# Editing an antibody against Arabidopsis RPN3A

Our target was RPN3A, the 26S proteasome non-ATPase regulatory subunit 3 homolog A of Arabidopsis thaliana.

Target sequence: CRYLFYLGKIRTIQLEYTDAKESLLQAARKAPIAALGFRIQCNKWAILVRLLLGEIPERSIFTQKGMEKALRPYFELTNAVRIGDLELFRTVQEKFLDTFAQDRTHNLIVRLRHNVIRTGLRNISISYSRISLPDVAKKLRLNSENPVADAESIVAKAIRDGAIDATIDHKNGCMVSKETGD

Starting antibody Fv, numbered sequentially along each chain: VH: EVQLVESGGGLVQPGGSLRLSCAASGFTFSSYWMNWVRQAPGKGLEWVSTISYSGDSTYYADSVKGRFTISRDNSKNTLYLQMNSLRAEDTAVYYCAKGDYEWSDAFDIWGQGTMVTVSS VL: DIQMTQSPSSLSASVGDRVTITCRASQSISDYLNWYQQKPGKAPKLLIYAASSLQSGVPSRFSGSGSGTDFTLTISSLQPEDFATYYCQQSYDTPTFGQGTRLEIK

Predicted complex (target, then binder):
Amino acid sequence: CRYLFYLGKIRTIQLEYTDAKESLLQAARKAPIAALGFRIQCNKWAILVRLLLGEIPERSIFTQKGMEKALRPYFELTNAVRIGDLELFRTVQEKFLDTFAQDRTHNLIVRLRHNVIRTGLRNISISYSRISLPDVAKKLRLNSENPVADAESIVAKAIRDGAIDATIDHKNGCMVSKETGD
Amino acid sequence: EVQLVESGGGLVQPGGSLRLSCAASGFTFSSYWMNWVRQAPGKGLEWVSTISYSGDSTYYADSVKGRFTISRDNSKNTLYLQMNSLRAEDTAVYYCAKGDYEWSDAFDIWGQGTMVTVSS
Amino acid sequence: DIQMTQSPSSLSASVGDRVTITCRASQSISDYLNWYQQKPGKAPKLLIYAASSLQSGVPSRFSGSGSGTDFTLTISSLQPEDFATYYCQQSYDTPTFGQGTRLEIK
């Protein structure tokens, strides 16, 4: 139903992502099978909202009949978020700039940068028991004027938020992970 | 016909280096993520490295980080693996494998493999 | 790393049998699970992606199921060409493979 789709979009703009997700998924489920274009739009926005919530959509969502090509930009976006690679994220945004502009999702996709960073830090914390903050900045592909300071701030916030289980060794300028091994 | 052909394998001493190549044909190489997967004799499959379609993003298994470098030349339709500081446990058949358009989440086309033996 | 454990490590079966191979992930991988077949001296061949989607050109006797941590590959009626080693592989994170299941003729 179209009203559920527009309600979900309004809630997304209002940053009410949990309610937006419910409305968008319901719109997709209730849409007639023949309304392929509308179902594709519902799925695009549902994928985006789920990513903003920190979820990773199932691989099979992107292979639904008749939707693979249309959903490809959002699959590549999902992969960049899942991997936590900011350079890949930037490349996907550039590659599909016209698509995201036409879908009017570009401004919301920019907000996914925080999710990419969070995943990237988690991947680093799992892979390295100890890693220098300059190396964290390099692996996250930070391109600010002071990427090491940004990396320290990002790591500190992720620790406070419980996104990673680590500590900062300030004496040596390192992130020390408790999540490595498996 | 989609085809991947690896080359550059051989016998090398521990601490040595080798460069593997994978020649691609029958598809638009520059549109696909590419991978190296290895298999030690009598053992299972082990992912080694992945490179994005542009080459801007590279990923490595922990067992090879700092020693192996994946690269690609899209103008020559060729994937590379530079292997340095080789160890006995690097002995394996090395396959190159094509991922799907977006992410190398499934390896749908594989080469025949090239054998690397690290022995003194 | 996400560890993938296959069961059984090997099995013997006859042509026409129904065979089930299982794969367990050390953490949830949603449906980001692929299955491969490998014959001796040959490269692996993709059979199933996204846990249950059949790759083009793969016979319909192959099917996959599962999500989360527990996955199953089923061959409904074995053919002579199905005797091979089978691997699961997760693609949720840095790829990892199961140790393999060798399927032999009885």

The structures, and the effect of every edit, were inferred from computational predictions rather than measured.

## Mutant 1

We began with VH Tyr53Gly + Glu102Tyr + Ser104Asp, and the binder ended up with far worse predicted binding. In the starting design, our first template, VH Tyr53 in CDR-H2 rested against target Thr91. In CDR-H3, Glu102 grazed target Arg72 and Glu76, while Ser104 had no consistent partner.

The mutant could not be placed reliably on the target, so we had no new contacts to explain the drop and no way to blame a single edit. We kept the template.

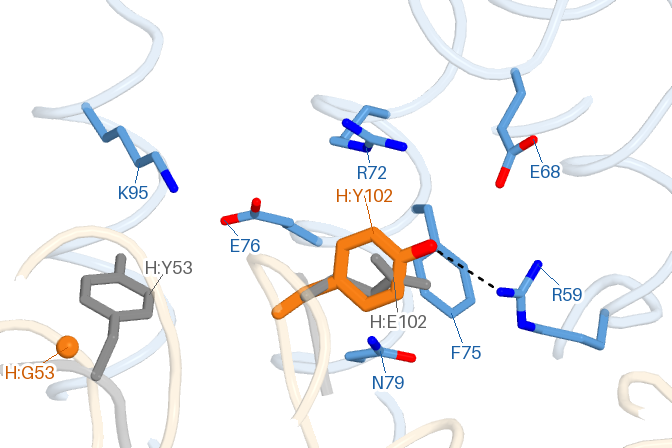
VH Glu102Tyr and Tyr53Gly are shown with target residues including Arg72, Glu76 and Lys95, with old side chains in gray, new ones in orange and the target's in blue. Dashes in these pictures mark polar contacts in a single prediction; the description keeps to bonds found in a majority of the models.

## Mutant 2

When the binder took on VH Thr50Ala + Tyr53Gly, its predicted engagement with the target was preserved. Position 50, also in CDR-H2, made no lasting contact as either residue, and glycine at 53 gave up target Thr91.

Meanwhile, CDR-H3 adjusted: Tyr101 met target Phe75, Glu102 replaced Trp103 against target Asn79, and Ser104 hydrogen-bonded to target Arg82. The Thr91 contact therefore seemed dispensable, or at least easily offset. The template stayed.

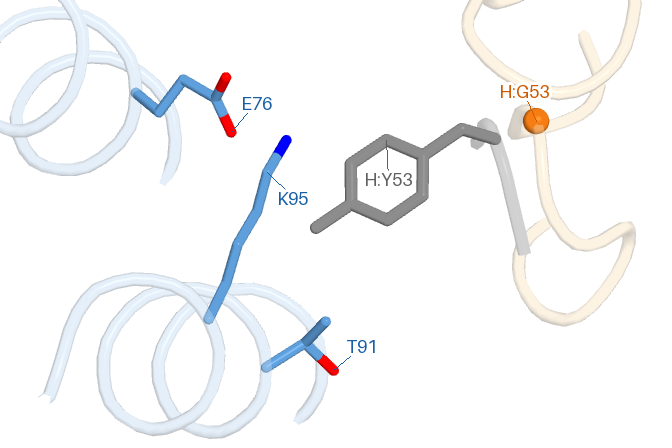
VH Tyr53Gly is shown with target Glu76, Thr91 and Lys95.

## Mutant 3

On the next prediction, VL Asp93Tyr made binding stronger. This CDR-L3 position only brushed target Arg82 and Asn123, before and after, so its own contacts did not explain the gain.

The differences lay in CDR-H3, where Tyr101 settled against target Phe75 and Ser104 hydrogen-bonded to target Asn79 and Arg82, although Trp103 came off Asn79. A neutral ring may have suited this edge of the site better than a carboxylate, which is costly to shield from water. This mutant became the template.

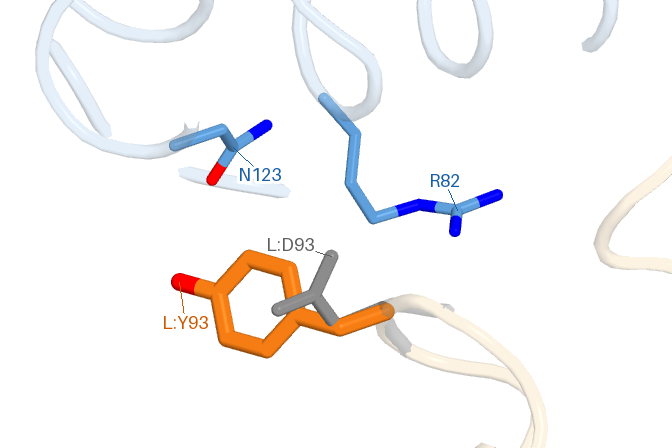
VL Asp93Tyr is shown with target Arg82 and Asn123.

## Mutant 4

In the VH Tyr53Gly + VL Asn34Asp + VL Tyr93Asp variant, the binder's modelled hold on the target was weaker. VL position 34 in CDR-L1, previously unengaged, gained a salt bridge to target Arg59. However, VH Gly53 lost light contacts with target Glu76 and Thr91, VL Asp93 no longer reached target Asn123, and VH Ser104 lost its hydrogen bond to target Asn79.

So a new salt bridge did not guarantee a better design. Undoing the previous gain was a plausible cause, though it was not isolated here. We carried none of these edits forward.

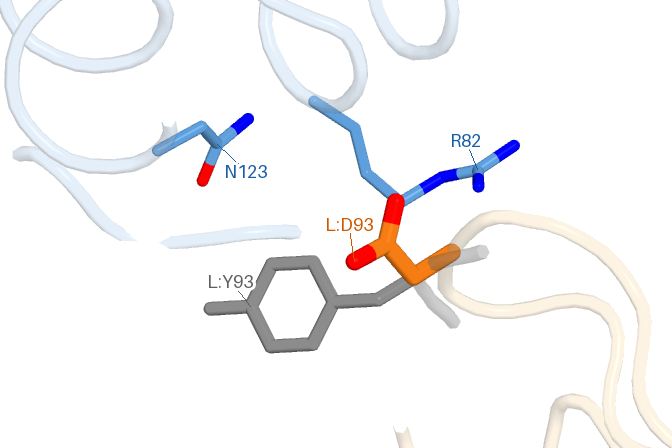
VL Tyr93Asp is shown with target Arg82 and Asn123.

## Mutant 5

As for VH Ser31Asp, the binder was predicted to bind about as well as before. The serine in CDR-H1 had no regular partner, and the aspartate just reached target Lys95.

Elsewhere, VH Tyr53 hydrogen-bonded to target Glu76, and VH Asp100 and Glu102 formed salt bridges with target Arg59 and Arg72, respectively. In exchange, VH Tyr101 left target Phe75 and VH Ser104 lost its hydrogen bonds. Gains and losses apparently cancelled, and the template stood.

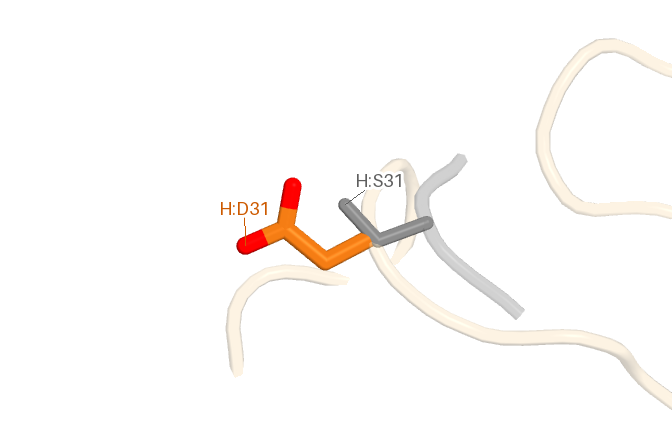
VH Ser31Asp is shown, with no target residue close enough to draw.

## Mutant 6

Once the binder took on VH Glu102Pro + VH Asp105Tyr + VL Thr94Phe, its computed engagement was enhanced. In CDR-H3, Glu102 had lain against target Asn79, whereas the proline lay against target Arg72. VH position 105 traded a salt bridge with target Arg59 for a glancing contact with target Ile83, and VH Asp100 picked up that arginine. In CDR-L3, Phe94 pressed on Ile83 where threonine had made no stable contact.

VH Tyr53 also gained packing and a hydrogen bond at target Glu76, while VH Ser104 lost its hydrogen bonds. Covering the hydrophobic isoleucine may have helped, as may stiffening the loop with proline, but the credit belonged to the set. All three edits entered the template.

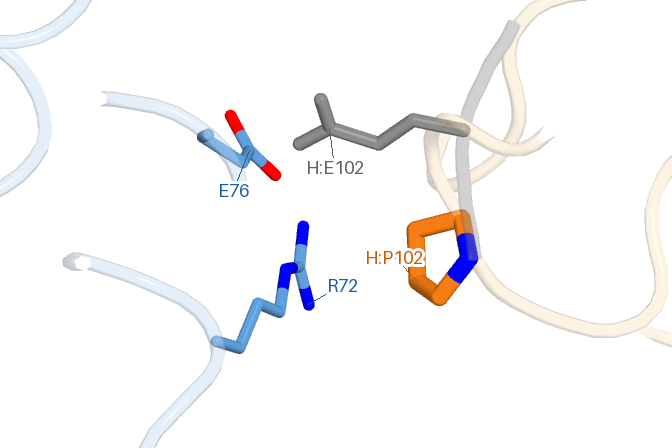
VH Glu102Pro is shown with target Arg72 and Glu76, with the old binder laid onto the new pose.

## Mutant 7

Predicted on this new template, VH Ser31Asp left binding essentially no different. Serine and aspartate both merely skimmed target Arg72, with no salt bridge forming.

VH framework residues Asp62 and Lys65 gained hydrogen bonds to target Tyr128, but VH Tyr53 let go of target Glu76 and Lys95, and VH Asp56 approached the similarly charged target Glu87. It looked like another even trade, and we left the template alone.

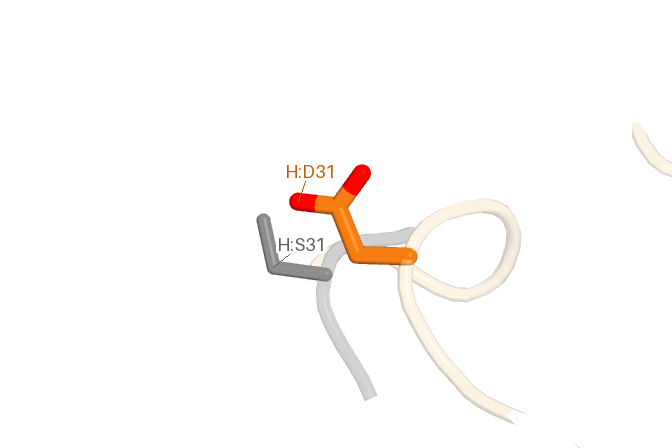
VH Ser31Asp appears alone, since no target residue lies near enough to draw.

## Mutant 8

In the VH Pro102Ser + Ser104Asp + Tyr105Phe variant, the predicted hold was about unchanged. Along CDR-H3, Ser102 replaced proline's packing with hydrogen bonds to target Arg72 and Glu76. Asp104 turned a faint contact with target Arg59 into a salt bridge, and Phe105 sat more fully on target Ile83, joined by VH Trp33.

Each of those pairings made chemical sense. Yet VH Tyr53 again lost target Glu76 and Lys95, and VH Asp56 again neared target Glu87, which perhaps offset them. The template remained.

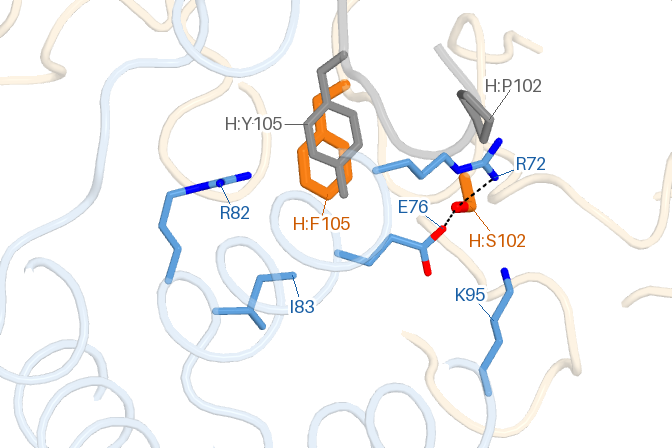
VH Pro102Ser and Tyr105Phe are shown with target residues including Arg72, Glu76 and Ile83.

## Mutant 9

As for VH Ser104Asp alone, the binder ended up binding worse in the prediction. The aspartate again bridged to target Arg59, which serine had only grazed, but VH Asp100 lost its own bridge to that residue.

VH Tyr101 moved its hydrogen bond from the backbone of target Arg72 to that of target Phe62 and leaned on Arg59. VH Tyr59 gained packing against target Asp85, while VH Tyr53 lost target Lys95. The new charge pair seemed to replace an existing one, with a rearrangement that was costly in this setting. We kept the template.

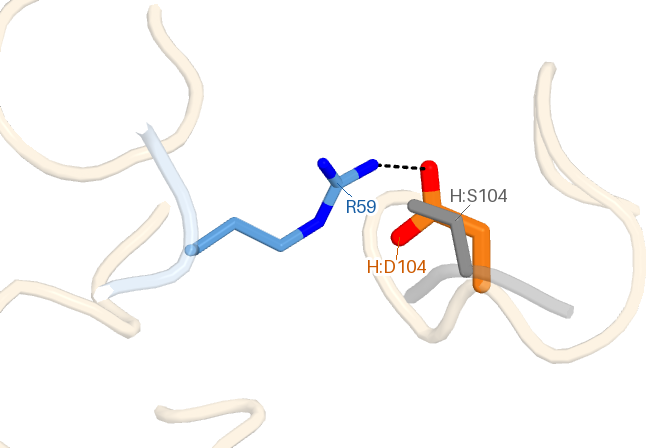
VH Ser104Asp is shown with target Arg59.

## Mutant 10

When the binder took on VH Ser31Asp + Lys65Glu + Ser104Asp, its expected engagement was slightly enhanced. Position 31 lost its faint contact with target Arg72. Framework position 65, unengaged as lysine, came just within reach of target Lys139 as glutamate. VH Asp104 again took over target Arg59 from VH Asp100, but now also lay against target Phe75. Farther out, VH Asp62 hydrogen-bonded to target Tyr128, and VL Asp1 made a backbone hydrogen bond with target Ser127.

Remember that, singly, Ser31Asp had been neutral and Ser104Asp harmful. That pointed to the charge reversal near the target lysine, alone or together with the others, though it was never tested by itself. This mutant became the template.

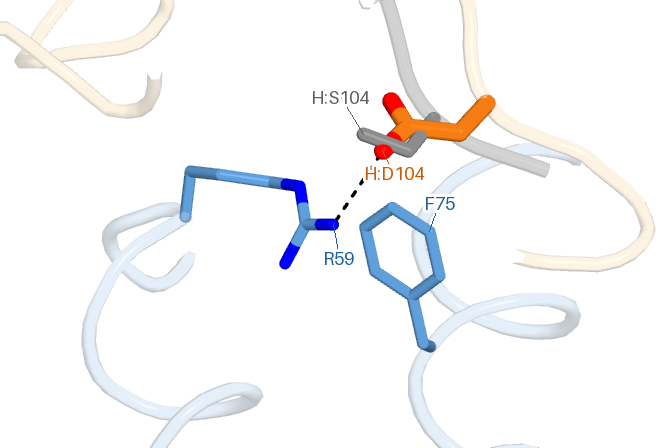
VH Ser104Asp is shown with target Arg59 and Phe75.

## Mutant 11

On this prediction, VH Ser57Trp made binding weaker. The small CDR-H2 serine had lightly touched target Leu88 and Arg141. Tryptophan spread across both, and across target Asp85 and Glu87 as well.

But VH Tyr53 lost its packing against target Glu76 and Lys95, and VL Asp1 lost its bond to target Ser127, although VH Tyr101 gained one to target Glu68. A bulky ring on this largely charged patch may have disturbed the fit elsewhere. The template kept its serine.

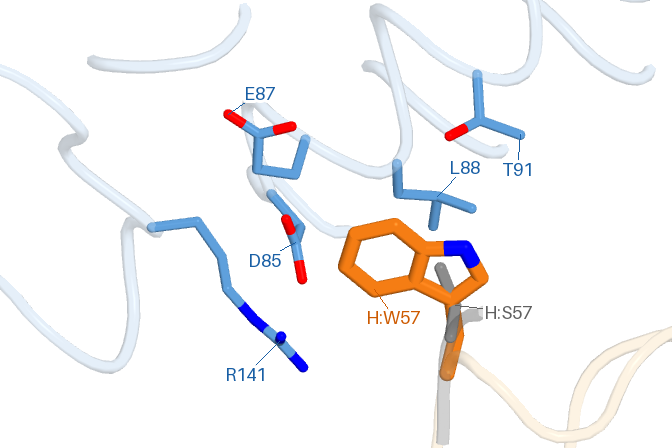
VH Ser57Trp is shown with target Asp85, Glu87, Leu88, Thr91 and Arg141.

## Mutant 12

In the VL Asp31Tyr + Tyr93Leu variant, the computed hold was far weaker. Asp31 in CDR-L1 had nestled against target Glu58 and Arg59, hydrogen-bonding to the target backbone at Arg59 and Ser60 and to the Ser60 side chain. A short carboxylate is well suited to accepting such bonds, and tyrosine retained only a trace of contact with Glu58.

VL Leu93 kept target Asn123 but lost target Ile83. CDR-H3 also lost packing on target Phe75 and Arg72, and gains such as a salt bridge from VH Asp62 to target Lys139 did not compensate. The broken hydrogen-bond network was the likeliest cause, although the two edits were not separated. We adopted neither.

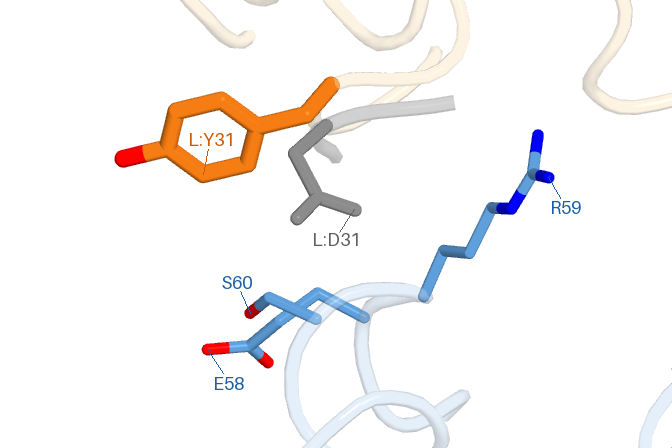
VL Asp31Tyr is shown with target Glu58, Arg59 and Ser60.

## Mutant 13

As for VH Tyr53Gly + VL Tyr93Glu, predicted binding ended up worse. Glycine removed the contacts with target Glu76 and Lys95. Where VL Tyr93 had rested on target Ile83 and Asn123, glutamate only skirted target Arg82 and Ile83, forming no salt bridge.

The whole binder shifted. VH Pro102 moved from target Arg72 to Glu76 and Asn79, and VH Asp62 lost target Tyr128. An acid was probably a poor substitute for a ring beside isoleucine, but this mutant alone could not assign the blame. The template was retained.

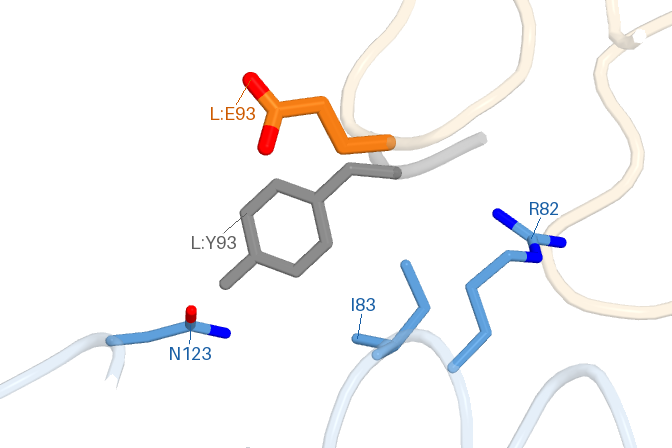
VL Tyr93Glu is shown with target Arg82, Ile83 and Asn123.

## Mutant 14

When the binder took on only VH Tyr53Gly, its modelled engagement was preserved. The hydrogen bond to target Glu76 vanished, along with the packing there and on target Lys95, and VH Trp103 lost target Glu76 and Ala80. In return, VH Pro102 met Glu76 and VH Thr58 made a backbone hydrogen bond with target Arg141.

So a well-connected tyrosine proved replaceable, suggesting that the previous loss came from VL Tyr93Glu, alone or in combination. The template did not change.

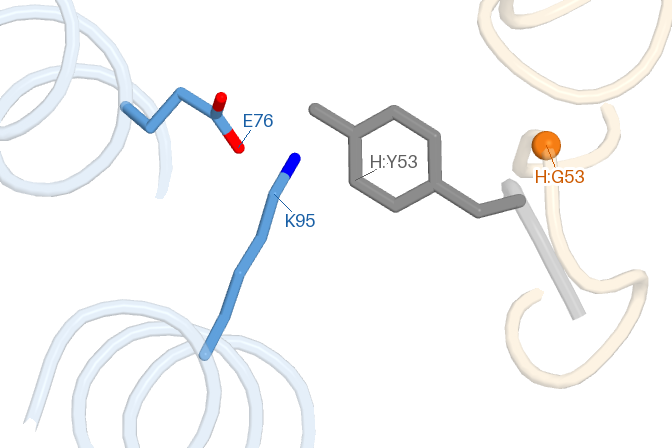
VH Tyr53Gly is shown with target Glu76 and Lys95.

## Mutant 15

By prediction, VH Tyr53Gly + VH Glu65Lys + VL Tyr93Asp made binding weaker. Glycine again gave up target Glu76 and Lys95, and VH Lys65 lost the slight contact with target Lys139. VL Asp93 exchanged packing on target Ile83 and Asn123 for marginal contacts with Arg82 and Ile83.

The binder shifted with the same pattern of contact changes as in mutant 13. That again implicated an acid at VL position 93, although the restored lysine may have contributed. We kept the template.

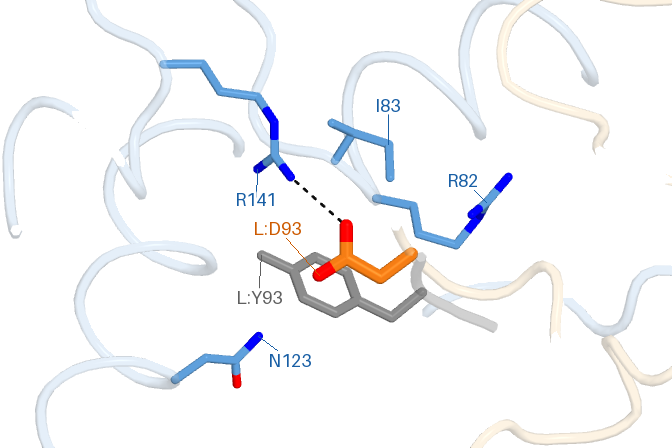
VL Tyr93Asp is shown with target Arg82, Ile83, Asn123 and Arg141.

## What this target wanted

The best design was mutant 10, with a confidently modelled interface and far better predicted binding than the start. It carried VH Ser31Asp + Lys65Glu + Glu102Pro + Ser104Asp + Asp105Tyr and VL Asp93Tyr + Thr94Phe.

Final sequence: VH: EVQLVESGGGLVQPGGSLRLSCAASGFTFSDYWMNWVRQAPGKGLEWVSTISYSGDSTYYADSVEGRFTISRDNSKNTLYLQMNSLRAEDTAVYYCAKGDYPWDYAFDIWGQGTMVTVSS VL: DIQMTQSPSSLSASVGDRVTITCRASQSISDYLNWYQQKPGKAPKLLIYAASSLQSGVPSRFSGSGSGTDFTLTISSLQPEDFATYYCQQSYYFPTFGQGTRLEIK

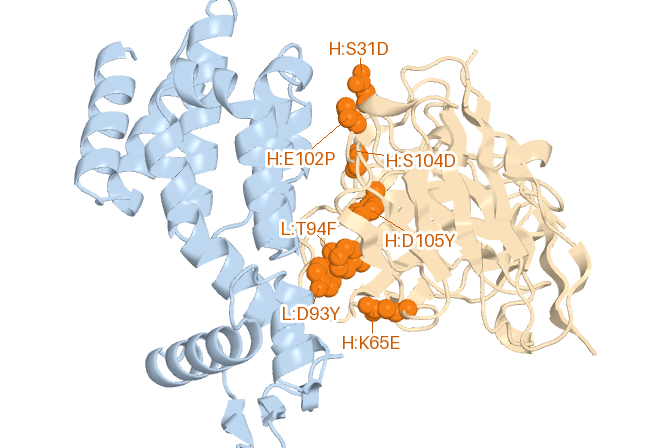
The whole final complex is shown with the target in pale blue, the binder in pale orange and the side chains that differ from the start as orange spheres.

So what did the predictions favor? First, they favored a short hydrogen-bond acceptor, VL Asp31, against target residues 58 to 60, with VL Tyr32 and Tyr92 covering target Ile56 and Arg82. An acid in CDR-H3, finally Asp104, paired with target Arg59, but offering that arginine more acids brought no reliable gain.

Second, they favored aromatic rings around target Ile83: VL Tyr93 and Phe94, VH Tyr59, which also hydrogen-bonded to target Asp85, and VH Trp103, which extended to target Ala80, Leu88 and Val92. Of these, only VL Tyr93 was shown to help as a single edit. VH Tyr101 and Pro102 covered target Phe75 and Arg72, while VH positions 31 and 53 tolerated the substitutions tried singly.

Finally, the predictions disfavored tryptophan at VH 57, designs with an acid at VL 93, and especially the joint replacement of VL Asp31 and Tyr93. They tended to reward a new contact only when it cost the rest of the interface little.